An isoleucine on a helix of Prp, a ribosomal processing cysteine protease from Bacillota, lies beneath a cluster of hydrophobic side chains from the 79-residue minibinder studied here. No design has been made or assayed, and all structures and binding effects are computed.

Target sequence: MIEVIFKKNNKLIKFSSKGHANFNENGKDLICSAVSSIIIGGLNALQNKDSFVIKIKSGYVDVESLIDASEHDIIVFETIYIQLKTIEENYSKYLKVI

Starting design: SKELEAKTKLFKLMVGNFPGMKSFFEQYKADKAKGKVPPSIEVDEDDMEQMLADVASNMPKLLGMIAAMSPDVARALLQ

Structure prediction before any mutation:
Amino acid sequence: MIEVIFKKNNKLIKFSSKGHANFNENGKDLICSAVSSIIIGGLNALQNKDSFVIKIKSGYVDVESLIDASEHDIIVFETIYIQLKTIEENYSKYLKVI
Amino acid sequence: SKELEAKTKLFKLMVGNFPGMKSFFEQYKADKAKGKVPPSIEVDEDDMEQMLADVASNMPKLLGMIAAMSPDVARALLQ
Repeated sequence: MIEVIFKKNNKLIKFSSKGHANFNENGKDLICSAVSSIIIGGLNALQNKDSFVIKIKSGYVDVESLIDASEHDIIVFETIYIQLKTIEENYSKYLKVI
Repeated sequence: SKELEAKTKLFKLMVGNFPGMKSFFEQYKADKAKGKVPPSIEVDEDDMEQMLADVASNMPKLLGMIAAMSPDVARALLQ
């Protein structure tokens, strides 16, 4: 199961994704691919990437704001969140979004 | 309807994530080659390469999955 946690405290962002879906075939999991593209494709839209801690590796993404996030960058994370909630709706055995 | 319009925008957004993911890593590699990666950004390059390869390998299935979640949106896009 993948567990995503998104927290916003005023303008401070904390976002993490941990685990593997184990939906199908080892190394080519469809749900992992969908989640990875949503998160990392979304992070590409950040305007101020250097104002975040960003760690990316297999089964692990961690993002935390170092300073107050801009309105644009907050919307980026909210947009990632909405897309992940949409996946969770149909694949709740494999993805949990908090 | 407003619901169909929202689902259509979501579908287009989700499809756009595939090139967005590739662009993120390409920019990271370009910045790293110039010594310009902020110390707060750490990307495991081997894992990122594998994730991109898996997305590319799964692309037809990923598009099918997105379309199946929003059949009305898929029909609107095929017009």

That isoleucine is the target's I40. The binder's two helices cover the helical surface around it, while a short binder strand pairs with the target's I54 and I56. Each trial makes two changes to the best design so far and is compared with it. Changed residues always belong to the binder, and the residues they touch to the target.

The first trial combines L13Q and F24I in the first helix. L13 rests on T79 and Q83, while F24 spans I40, L43, N44, K49 and I56. Predicted binding is greatly reduced. Q13 finds no stable partner and I24 reaches only N44, suggesting that the smaller, branched side chain cannot cover the ring's surface.

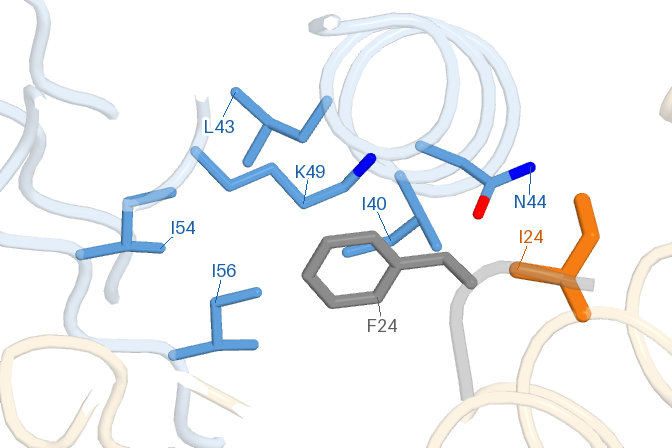
F24I beside target I40, L43, N44, K49 and I56, with the old side chain gray, the new one orange and target residues blue. Throughout, dashed lines are the polar contacts of just the one model drawn; the description keeps to bonds found in a majority of the models.

Next come S40N and V43A. S40 touches V53 and hydrogen-bonds to the backbones of F52 and I54; V43 lies against I56. The pair reduces predicted binding. N40 adds contacts with K49 and L66, and A43 still touches I56, but the binder's P38 and I41 lose D50 and K49, respectively. The longer asparagine may crowd this loop.

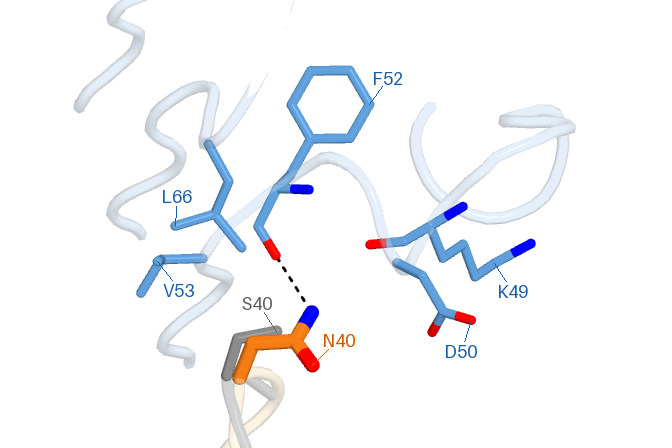
S40N among target K49, D50, F52, V53 and L66.

L13Q returns with M21E, removing the leucine from T79 and Q83 and the methionine from S36, S37 and I40. Predicted binding falls sharply. No reliable bound arrangement emerges, plausibly because a charge is costly to bury against I40, although L13Q may contribute.

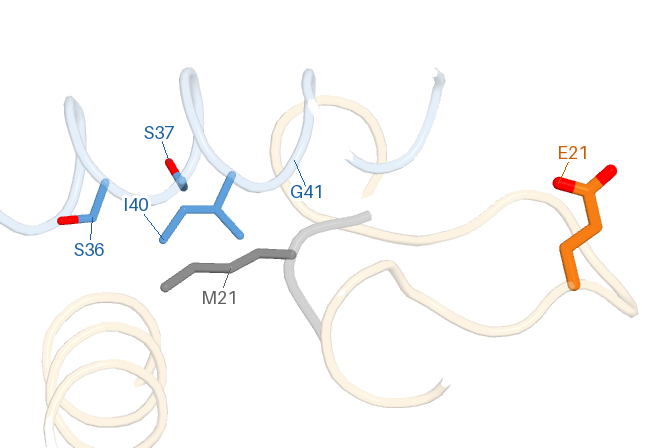
M21E overlaid on the earlier design's pose, near target S36, S37 and I40.

S40P and D47Y replace the serine bonded to F52 and an aspartate that touches K57 and bonds to the S58 backbone. Predicted binding is reduced. Y47 gains I56, but the hydrogen bonds to F52 and S58 both disappear, and added packing apparently does not compensate.

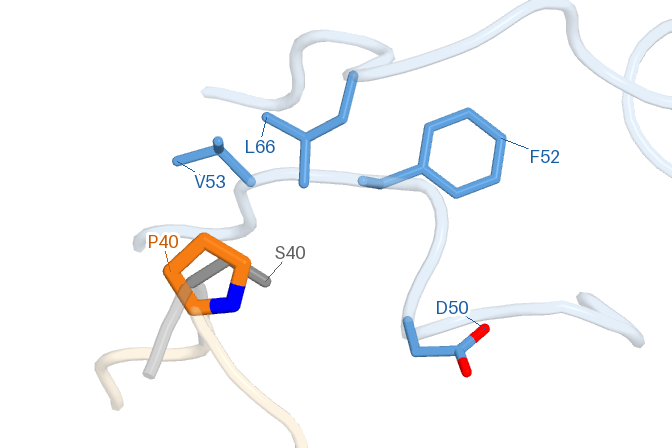
S40P near target D50, F52, V53 and L66.

The following trial pairs M21S, at the contact with S36, S37 and I40, with E42Q, whose backbone pairs with I54 and I56. A large reduction in predicted binding follows. Q42 preserves the pairing and touches K55, whereas S21 has no lasting contact, so lost hydrophobic cover is the likelier cause.

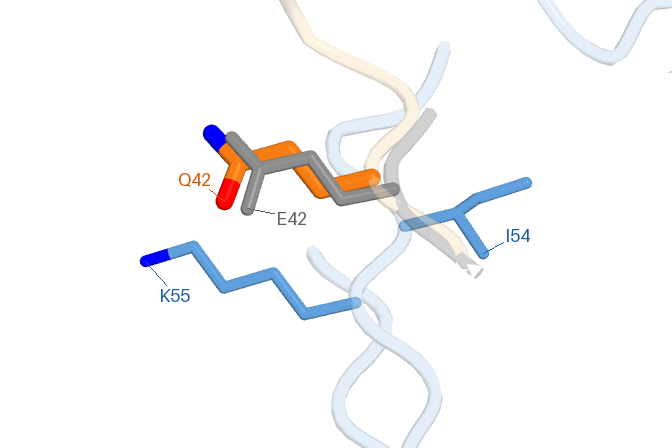
E42Q beside target I54 and K55.

L10F and V43N alter a leucine lying on Q83 and T86 and the valine on I56. Predicted binding improves, and both changes are carried forward. F10 occupies a different, largely hydrophobic patch formed by L30, I31, A34, I87 and Y91, while N43 adds a hydrogen bond to the I56 backbone. Either could explain the gain. The binder's L13 also reaches I38, and its M14 moves to S33 and A34.

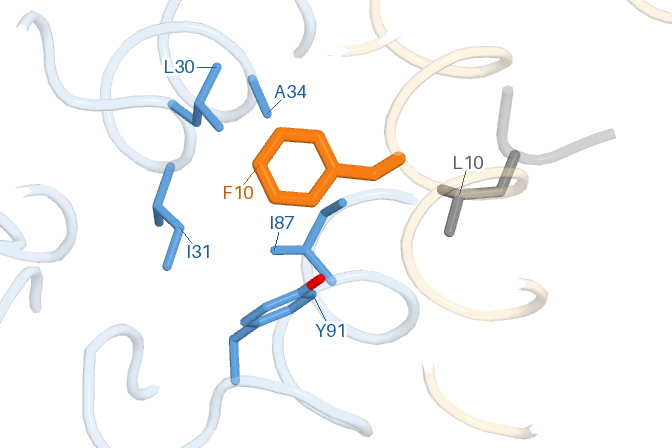
L10F among target L30, I31, A34, I87 and Y91, with the old binder overlaid on the new pose.

On this new background, K7A removes a lysine that grazes Y91, and M14Q replaces the methionine on S33 and A34. Predicted binding is reduced. Q14 keeps both partners and bonds to the A34 backbone, so its contacts offer no clear explanation.

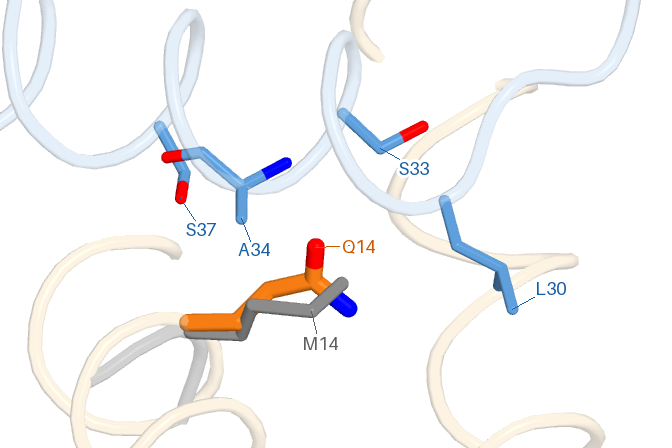
M14Q near target L30, S33, A34 and S37.

M21P and E42S act on the methionine over S36, S37 and I40 and the strand glutamate alongside I54, K55 and I56. Predicted binding drops steeply. The complex cannot be modelled with confidence; proline probably disrupts the helix as well as uncovering I40.

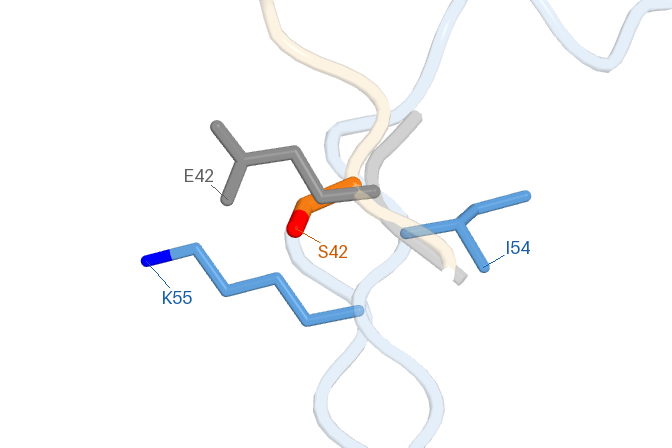
E42S beside target I54 and K55.

K2I and S23T change residues that only brush N90 and N44, respectively. Predicted binding is greatly reduced. I2 has no persistent contact, T23 settles against N44, and the binder's F10 leaves L30 and I31 for Q83 and T86. Both new residues branch close to the backbone, which may unsettle the helix.

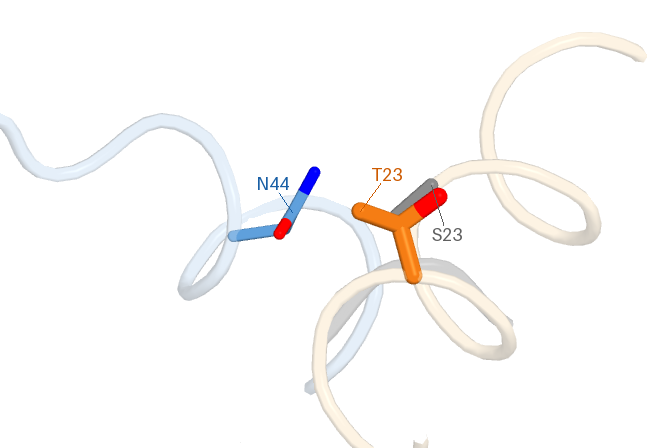
S23T beside target N44.

F10N replaces the ring in the patch between L30 and Y91, while E42I changes the strand residue beside I54, K55 and I56. The result is much weaker predicted binding. I42 retains its contacts, but N10 abandons the patch and bonds to T86, consistent with a small polar group suiting that surface poorly.

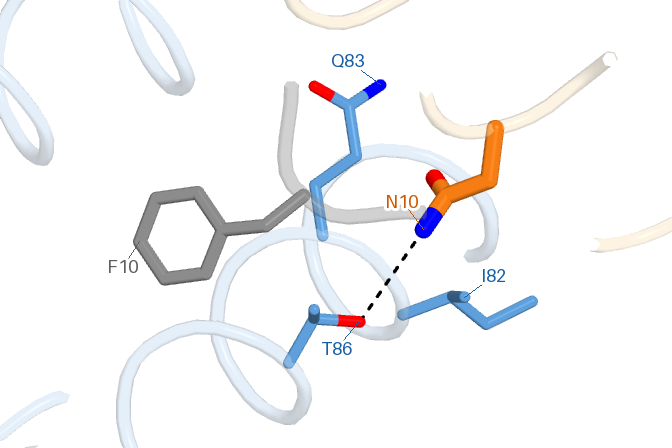
F10N near target I82, Q83 and T86, with the old binder overlaid on the new pose.

N17V and M48S come next. N17 lies on S37 and I38 and hydrogen-bonds to Q83, while M48 just reaches I56. Together they greatly reduce predicted binding. V17 keeps the packing without the bond, S48 loses contact, and the binder's F10 slips from L30 and I31. The Q83 bond may help position the helix.

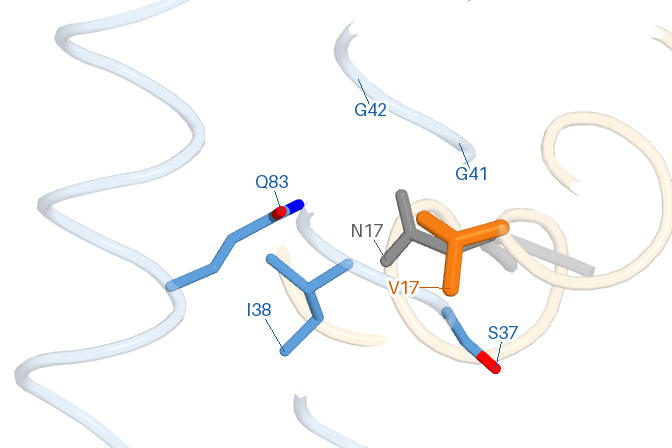
N17V near target S37, I38 and Q83.

K9R and D44F replace a lysine salt-bridged to E89 and an aspartate that touches K57 and pairs with the I56 backbone. Predicted binding declines greatly. The binder shifts, R9 makes no steady contact, and F44 merely leans on I56. Losing polar anchors on both helix and strand may account for this.

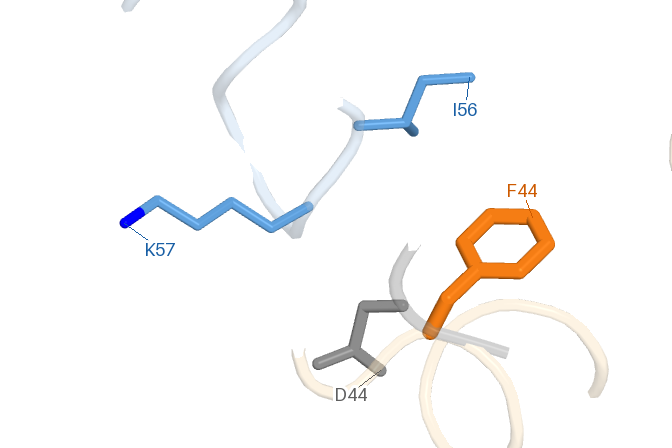
D44F beside target I56 and K57.

F10M and D44N revisit the ring against L30, I31, A34, I87 and Y91 and the aspartate beside I56 and K57. Predicted binding is improved, and this becomes the best design so far. Both new residues keep the same partners. Flexible methionine may fit the patch more comfortably, but the contacts do not show which change helps.

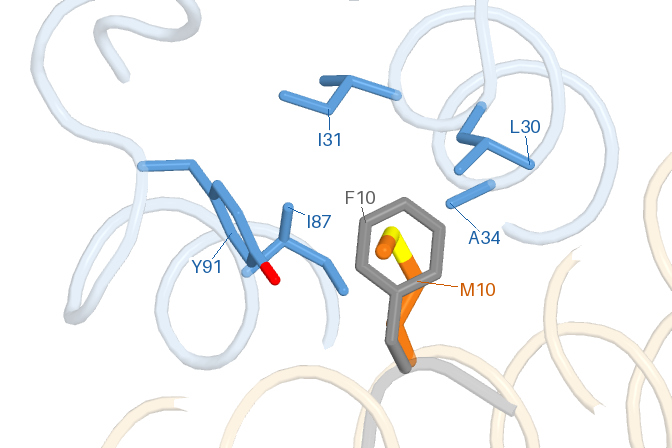
F10M among target L30, I31, A34, I87 and Y91.

In the second helix, N58D and K61D change an asparagine that touches K28 and L30 and bonds to S33, and a lysine that skims N26 and K28. Predicted binding is greatly reduced. D58 keeps its contacts and D61 even forms a salt bridge with K28. Added negative charge near the target's D29 could be responsible, though the contacts do not establish it.

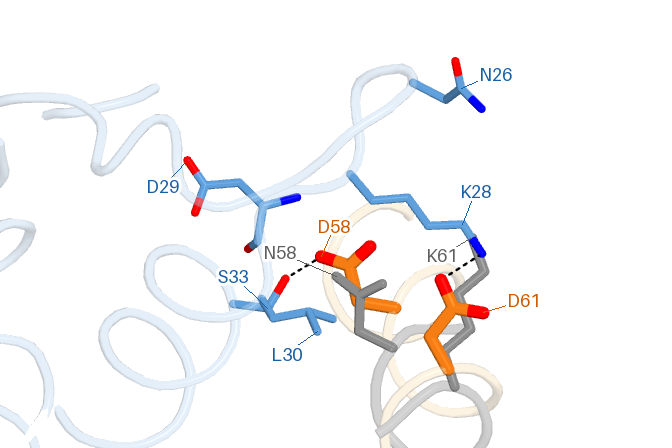
N58D and K61D near target N26, K28, D29, L30 and S33.

Q50D changes a residue with no regular partner, and M51A shortens one resting on I56 and K57. Predicted binding is essentially unchanged, and neither is kept. Neither new residue holds a contact, suggesting that the methionine's packing is dispensable.

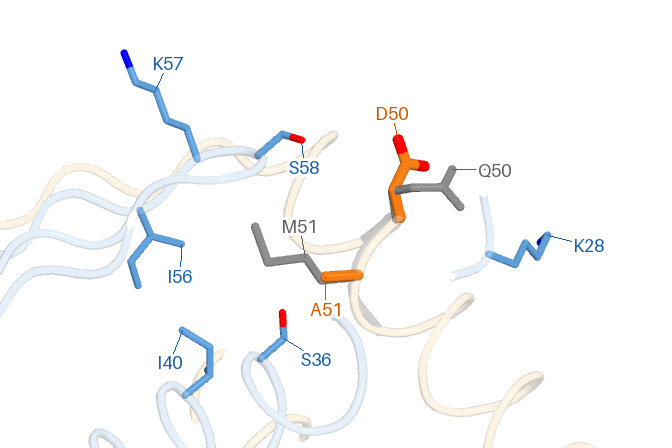
M51A and Q50D near target I40, I56, K57 and S58.

M14Q is now combined with N17M, altering the contact with S33 and A34 and the asparagine on S37, I38 and Q83. There is a large loss of predicted binding. Q14 moves to Q83, while M17 lies on I38, G41 and G42 without the hydrogen bond. As with valine, losing that bond may let the helix slide.

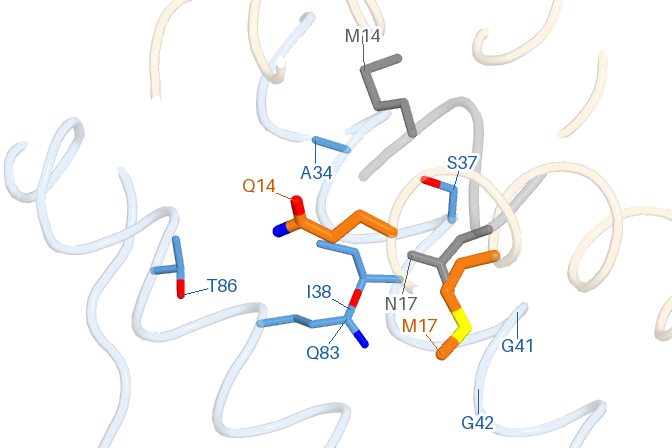
N17M and M14Q near target A34, S37, I38, G41, G42 and Q83.

S40A removes the hydroxyl from the serine beside F52, V53 and I54, and L62K replaces a leucine on L30. Predicted binding is much reduced. No dependable pose is found, perhaps reflecting a lost hydrogen bond, a charge placed against L30, or both.

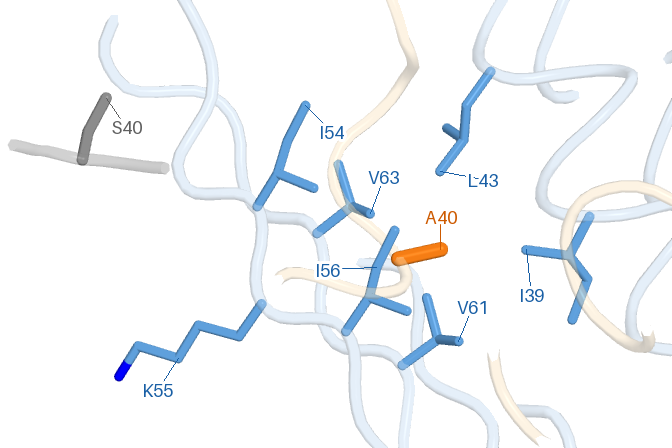
S40A overlaid on the earlier design's pose, with target L43, I54, K55 and I56.

M21L and V55T change the methionine on S36, S37 and I40 and a valine on S33 and S37. Predicted binding stays about the same, and the pair is not adopted. L21 still covers S37 and I40, and T55 retains S33. Unlike glutamate, serine or proline, leucine supplies a sizeable hydrophobic side chain suited to a helix, which probably explains its tolerance.

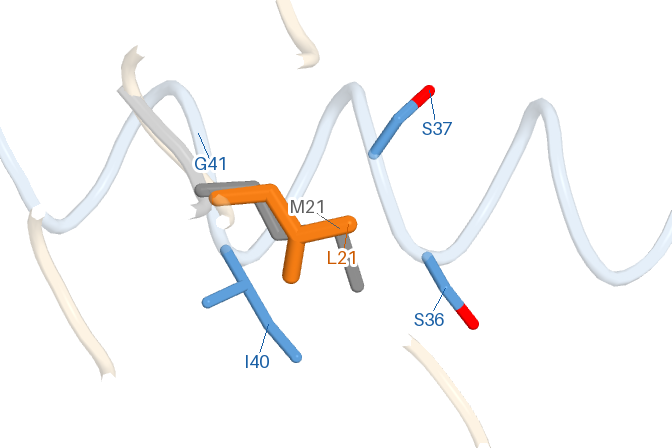
M21L near target S36, S37 and I40.

The best design overall carries L10M, V43N and D44N relative to the start. It has improved predicted binding and a confidently modelled interface.

Final design: SKELEAKTKMFKLMVGNFPGMKSFFEQYKADKAKGKVPPSIENNEDDMEQMLADVASNMPKLLGMIAAMSPDVARALLQ

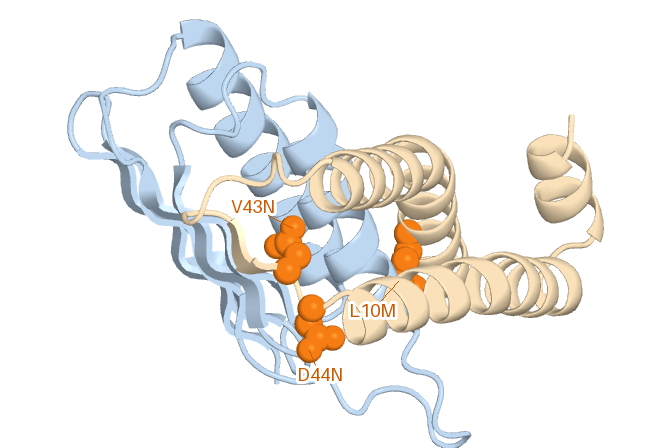
The final complex, with the target pale blue, the binder pale orange and side chains differing from the start as orange spheres.

Because all changes came in pairs, the preferences at single positions remain inferences. The predictions favor hydrophobic cover in two places: methionine or phenylalanine at binder position 10 for the target's L30, I31, A34, I87 and Y91, and methionine or leucine at 21, with phenylalanine at 24, around the target's I40. They also favor retaining the binder's L13, M14 and L62.

The favored polar contacts join binder K9 to target E89, binder N17 to target Q83, and binder S40 to the target's F52 backbone. The binder strand is best kept paired with the target's I54 and I56, with asparagines at binder positions 43 and 44, while position 51 appears to need little bulk. The predictions argue against polar replacements at the hydrophobic positions, proline in the first helix, a bulky ring at 44, and paired aspartates at 58 and 61. An extra hydrogen bond or salt bridge is not in itself a sign of better predicted binding.